Side-chain changes in a nanobody against a Halieaceae carrier domain-containing protein

The target is a carrier domain-containing protein from Halieaceae, possibly a single domain of it: MADYQSCLAFLCELLQKYNRKRVMINENTGLVTDLGLSSLEVMEVIEQIEDHYDISIPLNILPDVNTVADLARKIRDINS

The starting binder is a nanobody, numbered sequentially along its chain: EVQLVESGGGLVQAGGSLRLSCVASGIIDDDDLMAWYRQPPGNERDWVATIIGDDTFYADSVKGRFTVSRDNAKNTLYLQMNSLEPEDTATYYCWDLRSQIWGQGTLVTVSS

Predicted starting complex, target first:
């Protein structure tokens, strides 16, 4: 069972692999706007989330996800 | 600062074809994920198709009938829609992940 705080912790740890700019990663951090993830990197992150939680993340959510918090909420909602 | 403008929508009979275009004001390239979404009247927005590089992905409801493509020299994303059904009636939007912006939409009406 994934709650928001556990999803947030997992995402912050996962996203460190992409933290080339060495910014602080928290729930307000933008995946594209702050971390500068490429489209391929966004898809890689999604795959790792899917593998970790054994879920399928539908592509229809992509436009709704800008920040780490947005993504954590979507993961929580899929697992609820 | 990218802006997206869709065109090509209209009224078509079931079984017909349309090609939608989405012209970007900025430069697009193979690293950018671009996608088509649609919103049927009175319903939520649905994902239709995605292109990134040479890879294309389709919703089950349109697979085999719709083709997404991109012409980077013209900064244009295309959606070729064949074998149209009344259930395909919707406002179609293009979306760009890098800029996170939407186009204004183009209405497709498929009559029976």
């Amino acid at each position: 069972m994934a709650d928001y705080q556990s999803c947030l912790a997992f995402l912050c740890e996962l996203l460190q692999k992409y933290n080339r700019k060495r910014v602080m990663i928290n729930e307000n951090t933008g995946l594209v706007t702050d971390l500068g993830l490429s489209s391929l990197e966004v898809m890689e992150v999604i795959e790792q989330i899917e593998d970790h939680y054994d879920i399928s993340i539908p592509l229809n959510i992509l436009p709704d996800v800008n920040t780490v918090a947005d993504l954590a909420r979507k993961i929580r909602d899929i697992n609820s | 600062e990218v802006q997206l403008v869709e065109s090509g929508g209209g009224l078509v009979q079931a079984g017909g074809s349309l090609r939608l275009s989405c012209v970007a004001s900025g430069i697009i390239d193979d690293d950018d994920l671009m996608a088509w979404y649609r919103q049927p009247p009175g319903n939520e927005r649905d994902w239709v198709a995605t292109i990134i590089g040479d890879d294309t992905f389709y919703a089950d409801s349109v697979k085999g009938r719709f083709t997404v493509s991109r012409d980077n020299a013209k900064n244009t994303l295309y959606l070729q829609m064949n074998s149209l059904e009344p259930e395909d009636t919707a406002t179609y939007y293009c979306w760009d992940l890098r800029s996170q912006i939407w186009g204004q939409g183009t209405l497709v009406t498929v009559s029976s």

All structures and binding outcomes here are computer predictions, and none has been measured.

1. We begin with Asp30Asn + Arg98Glu, which is predicted to be beneficial. In CDR3, Arg98 only grazes the target's Val32, whereas Glu98 lies against target Ser38 and Ser39 and hydrogen-bonds to the backbone and side chain of Ser39. A carboxylate is a good acceptor for both, and position 30 in CDR1 makes no lasting contact either way, so the glutamate is the likelier contributor. This variant becomes the current lead.

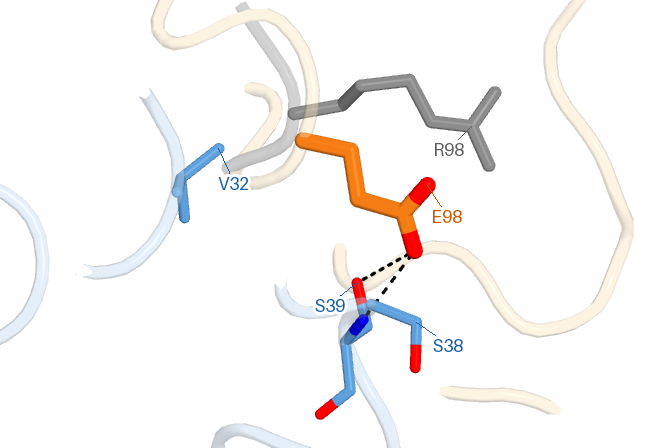
Arg98Glu beside target Val32, Ser38 and Ser39, with the old side chain in gray, the new one in orange and target residues in blue. The close-ups each come from a single predicted structure, whose polar contacts are dashed; the description keeps to bonds found in a majority of the models.

2. Asp32Asn + Leu33Asp + Ile52His is strongly disfavored by the calculation. In the current lead, Asp32 and the backbone of Leu33, both in CDR1, hydrogen-bond to target Ser39. Leu33 also rests on target Met43 and Leu62, and Ile52 in CDR2 meets target Ser39 and Leu40. The variant cannot be placed reliably. Polar groups probably suit this oily surface poorly, but we cannot single out one change.

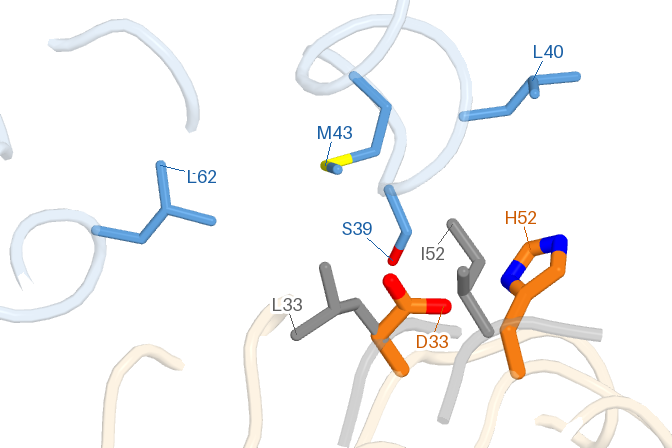
Leu33Asp and Ile52His with target Ser39, Leu40, Met43 and Leu62.

3. Trp95Thr, in CDR3, is predicted to be highly deleterious. The tryptophan covers target Leu62 and Pro63, and with threonine no dependable binding arrangement emerges. A small, polar side chain presumably cannot replace the broad nonpolar face of the indole.

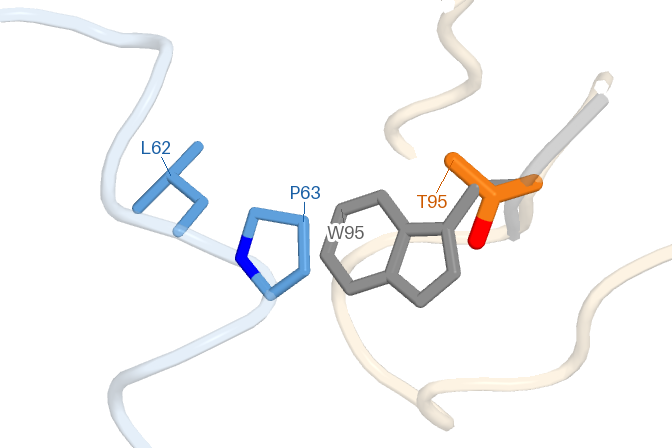
Trp95Thr, laid onto the earlier design's pose, with target Leu62 and Pro63.

4. For Asp31Glu, the prediction is neutral. Asp31 in CDR1 leans on target Leu40, while the longer glutamate just brushes target Ser39. The Leu40 contact seems to matter little here, and the current lead keeps its aspartate.

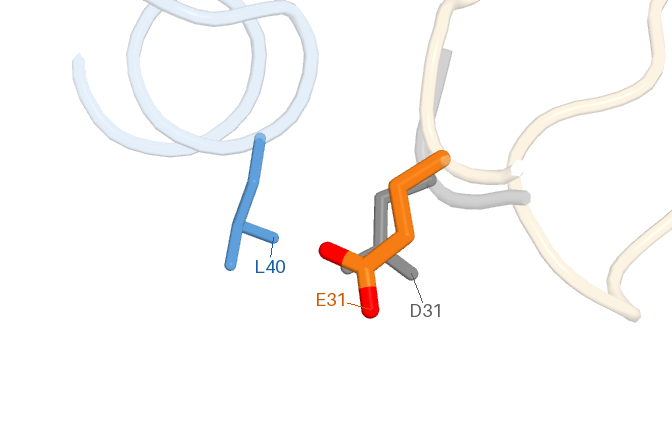
Asp31Glu near target Leu40.

5. Asp32Gly + Ile52Met + Ser99Arg is favored by the calculation. Glycine gives up the hydrogen bond from Asp32 to target Ser39, and position 99 in CDR3 has no persistent contact before or after. Met52 keeps the isoleucine's contacts with target Ser39 and Leu40 and also reaches Met43. That longer, flexible nonpolar chain is a plausible source of the gain, though it is not tested alone. All three changes enter the current lead.

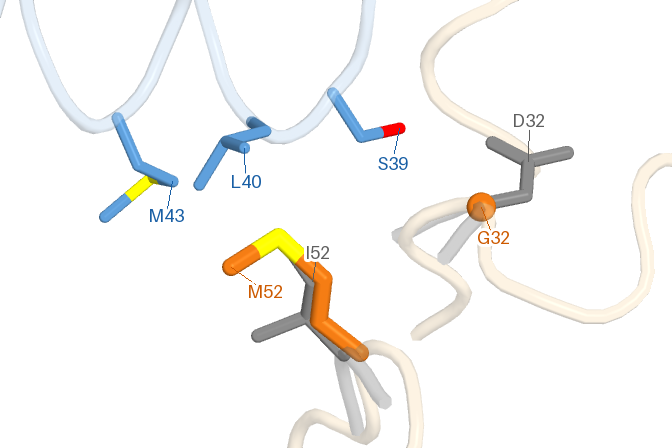
Ile52Met and Asp32Gly with target Ser39, Leu40 and Met43.

6. Glu98Val is predicted to be deleterious. Valine has no side-chain acceptor, so the hydrogen bonds to target Ser39 disappear, along with the close fit against Ser38. Only glancing contacts with target Val32 and Ser39 remain. This single change supports the idea that the glutamate matters, and Glu98 stays.

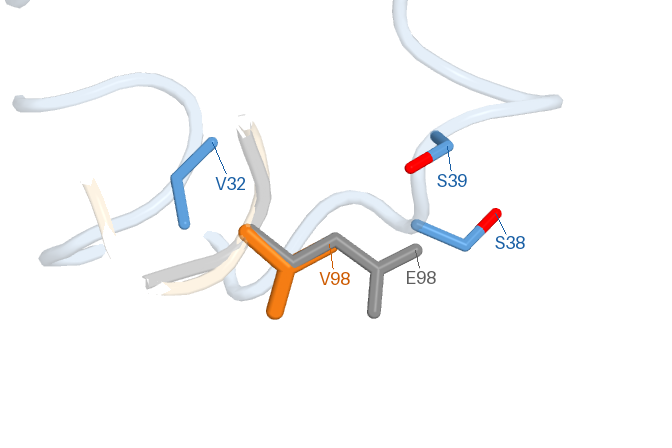
Glu98Val with target Val32, Ser38 and Ser39.

7. The calculation heavily disfavors Gly32Tyr + Thr50Val. Tyr32 only skims target Ser39, as glycine does, and Val50 in CDR2 is as marginal to target Leu59 as threonine is. Elsewhere, the binder's Asp46 even gains a hydrogen bond to target Asn60. The contacts do not explain this loss.

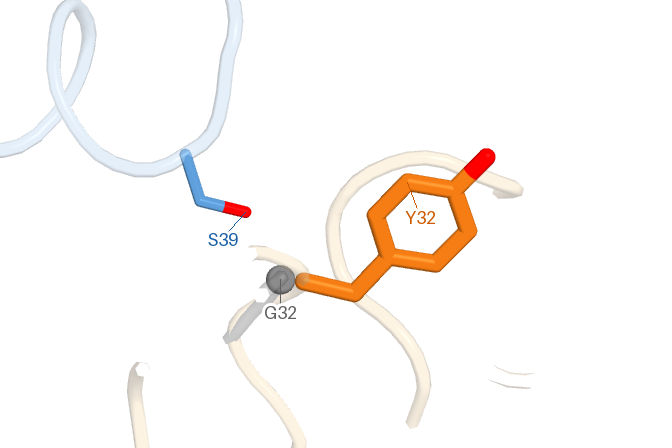
Gly32Tyr near target Ser39.

8. With Leu97Phe, in CDR3, the predicted effect is strongly deleterious. Leucine sits against target Val42, and the phenyl ring keeps that contact while spreading to target Val32, Ser38 and Ser39. But the binder's Leu33 loses target Met43, and its Glu98 no longer fits snugly against Ser39. The larger ring seems to gain its contacts at its neighbors' expense.

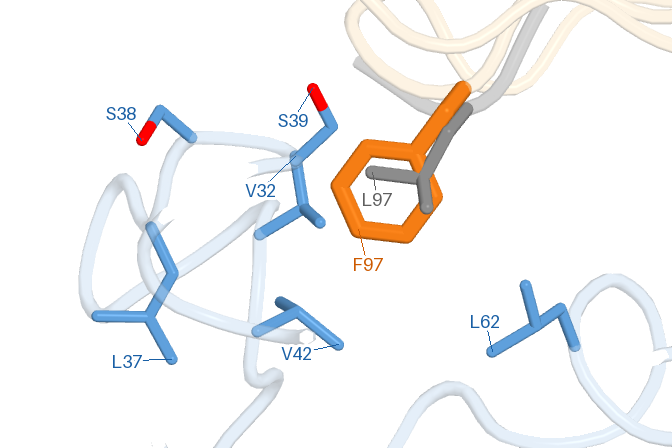
Leu97Phe with target Val32, Leu37, Ser38, Ser39, Val42 and Leu62.

9. Gly32Arg + Leu33Tyr + Glu98Asp is also strongly disfavored. Arg32 stays at the fringe of target Ser39. Tyr33 keeps the backbone hydrogen bond to that serine and the contact with target Met43, and adds Leu62. Asp98 still hydrogen-bonds to Ser39 but, being shorter than glutamate, no longer lies against target Ser38. These modest differences do not clearly account for so large a drop.

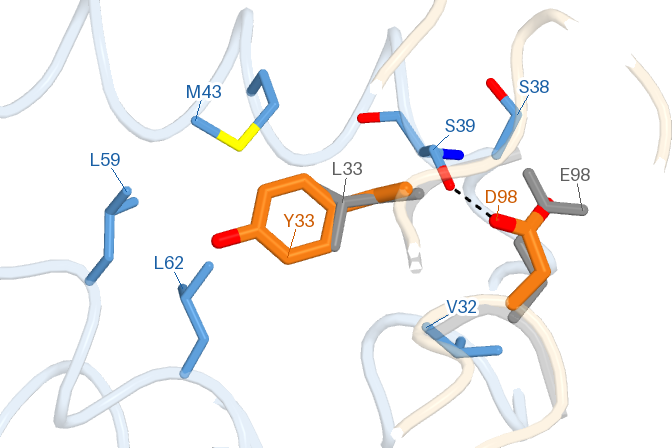
Glu98Asp and Leu33Tyr with target Val32, Ser38, Ser39, Met43, Leu59 and Leu62.

10. Leu97Pro is predicted to be severely deleterious. In place of a leucine seated on target Val42, we have a variant with no trustworthy placement. Proline has less reach, lacks a backbone NH and restricts the chain, so it may both give up the contact and distort CDR3.

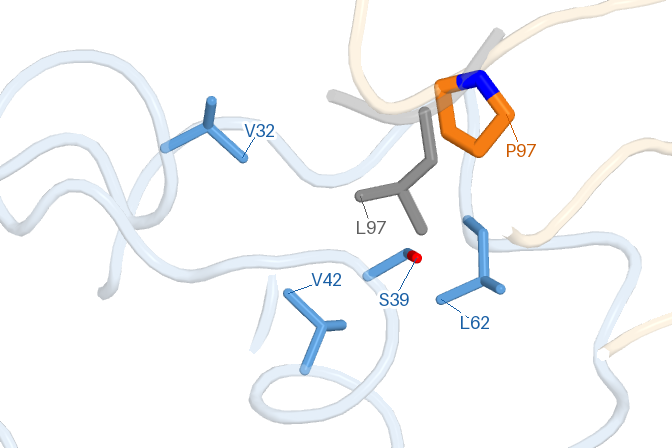
Leu97Pro with target Val32, Ser39, Val42 and Leu62.

11. Thr50Ser + Leu97Arg is heavily disfavored by the calculation. Position 50 remains in faint contact with target Leu59. Arg97 still meets target Val42 and adds hydrogen bonds to target Ser39 and the backbone of target Leu37. Meanwhile, the binder's Leu33 comes off Met43, and its Glu98 loses the close fit against Ser38 and Ser39. The resemblance to Leu97Phe suggests crowding at 97, although the serine may contribute.

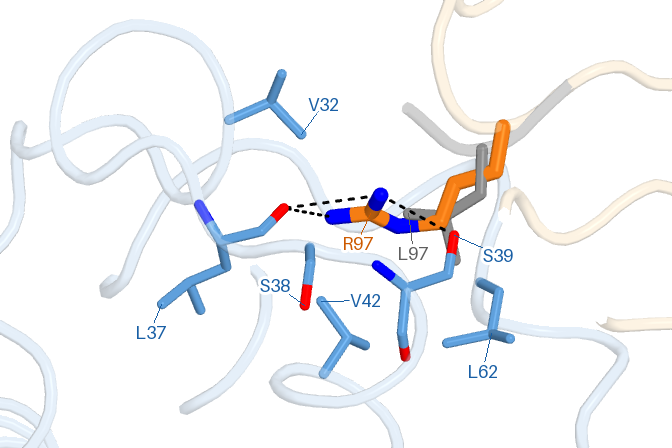
Leu97Arg with target Val32, Leu37, Ser38, Ser39, Val42 and Leu62.

12. For Leu97Val + Glu98Ile, the prediction is strongly deleterious. The original pair engages target Val42, Ser38 and Ser39, while the new pair yields no credible complex. Valine may be too short for Val42, and isoleucine cannot make the glutamate's side-chain hydrogen bonds. The latter fits what we see with Glu98Val.

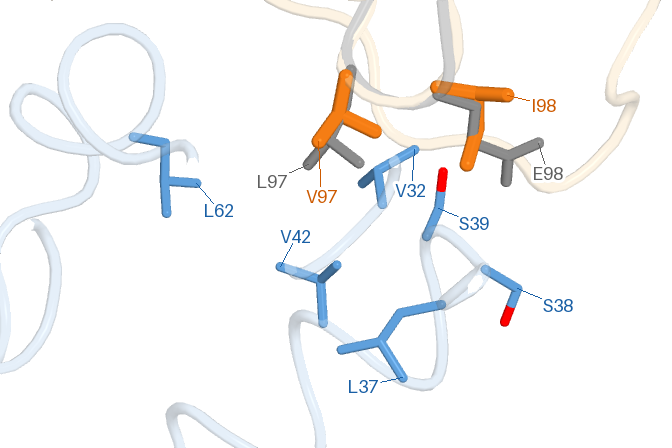
Glu98Ile and Leu97Val with target Val32, Leu37, Ser38, Ser39, Val42 and Leu62.

13. Leu97Gln is sharply disfavored. Glutamine leaves target Val42 and turns to target Ser39, resting against it and forming a hydrogen bond. It is close to leucine in size, so this result suggests that nonpolar character matters too. A new hydrogen bond apparently does not make up for uncovering the valine.

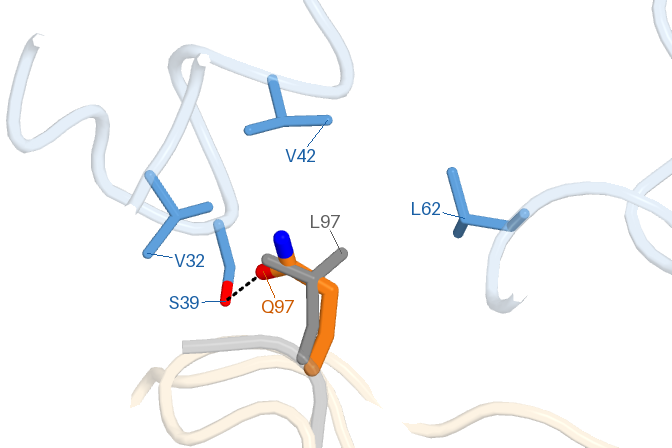
Leu97Gln with target Val32, Ser39, Val42 and Leu62.

14. Leu33Phe is predicted to be beneficial. The backbone hydrogen bond to target Ser39 and the contact with Met43 both persist, and the ring extends to target Leu59 and Leu62. These nonpolar helical residues appear to offer room for a larger hydrophobic group. As the only change, phenylalanine can take the credit, and it joins the current lead.

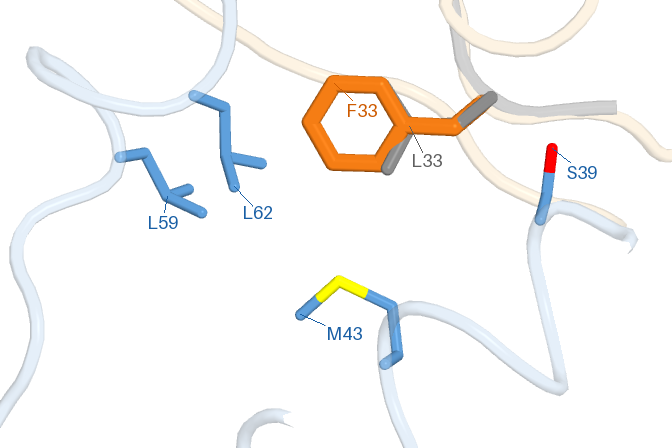
Leu33Phe with target Ser39, Met43, Leu59 and Leu62.

15. The calculation strongly disfavors Gly32Leu + Phe33Tyr + Thr50Ile. Leu32 hardly engages target Ser39. Tyr33 keeps Ser39 and Leu62 and hydrogen-bonds to the backbone of target Leu59, but gives up nonpolar contact with Met43 and Leu59. Ile50 now presses against target Leu59 and Asn60.

The framework contacts shift too. The binder's Tyr37 moves its hydrogen bond from the backbone of Leu59 to that of Asn60, and its Trp47 loses both the Leu59 contact and a backbone hydrogen bond to Asn60. The added hydroxyl or the bulk at 50 may be disturbing this region, and new contacts from binder Asp31 to target Leu40 and binder Leu97 to Ser39 do not compensate.

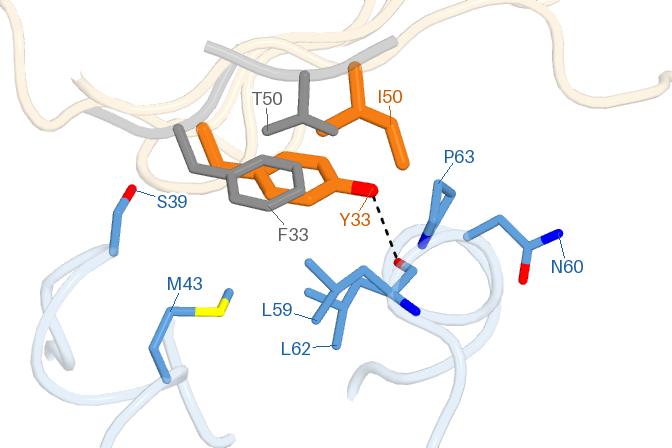
Phe33Tyr and Thr50Ile with target Ser39, Met43, Leu59, Asn60, Leu62 and Pro63.

16. Gly32Ile + Thr50Ala + Trp95Phe is predicted to be highly deleterious. Ile32 stays peripheral to target Ser39, and Ala50 loses the threonine's light touch on target Leu59. Phe95 holds target Pro63 but no longer reaches Leu62. Together with Trp95Thr, this suggests that the full indole is needed, though the other changes may share the blame.

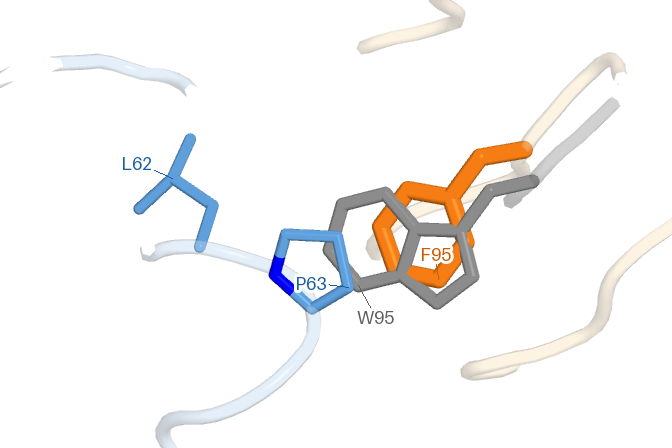
Trp95Phe with target Leu62 and Pro63.

17. Phe33Thr + Leu97Glu is strongly disfavored by the calculation. It removes the ring that covers target Met43, Leu59 and Leu62 and puts a charge in place of the leucine on target Val42. The variant finds no convincing position on the target, probably because so much nonpolar contact is taken away at once.

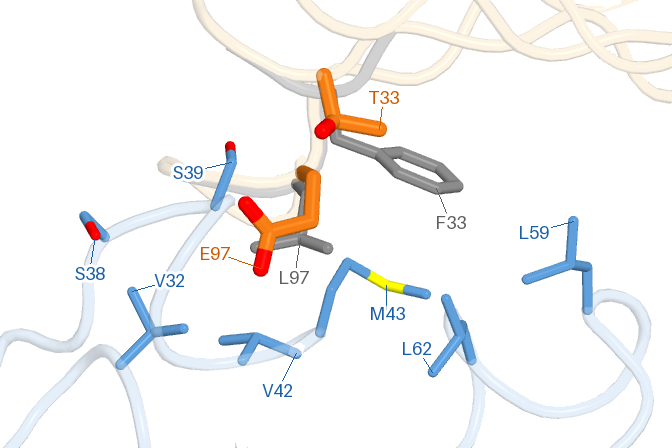
Leu97Glu and Phe33Thr, laid onto the earlier design's pose, with target Val32, Ser38, Ser39, Val42, Met43, Leu59 and Leu62.

The best design overall is variant 14, which carries Asp30Asn + Asp32Gly + Leu33Phe + Ile52Met + Arg98Glu + Ser99Arg. It is strongly favored over the starting nanobody, and its interface is predicted with confidence.

Its sequence is: EVQLVESGGGLVQAGGSLRLSCVASGIIDNDGFMAWYRQPPGNERDWVATIMGDDTFYADSVKGRFTVSRDNAKNTLYLQMNSLEPEDTATYYCWDLERQIWGQGTLVTVSS

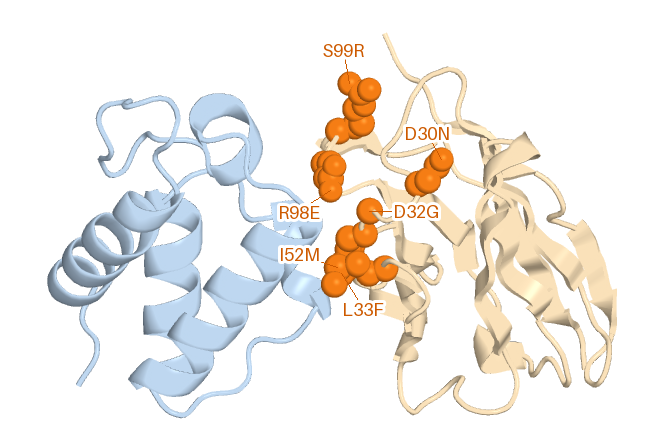
The whole final complex, with the target in pale blue, the binder in pale orange and the side chains that differ from the start as orange spheres.

So what does this target want? The predictions favor well-fitted nonpolar side chains over its helical surface. That means the binder's Phe33 across target Met43, Leu59 and Leu62, its Trp95 over Leu62 and Pro63, and its Leu97 on Val42. Met52 adds to the cover of Met43, though its own contribution is less certain. At target Ser39, they favor hydrogen bonds from the binder's backbone at 33 and from a glutamate at 98, which also reaches Ser38.

The framework supplies much of the rest, through residues that no variant changes. The binder's Tyr37 and Trp47 contact and hydrogen-bond to the target's Leu59 and Asn60 stretch, Tyr37 and Trp102 meet target Pro63, and Arg45 forms a salt bridge with target Asp64. In CDR3, Gln100 rests against target Val32.

The predictions argue against shrinking Trp95, making 98 hydrophobic, or putting a bulkier, polar or proline residue at 97. Polar residues at 33, large residues at 32 and replacements for Thr50 appear only in disfavored combinations, so they call for caution, though none is tested alone. Added contacts are not enough in themselves, and the calculation tends to favor them only when the neighboring interactions stay in place.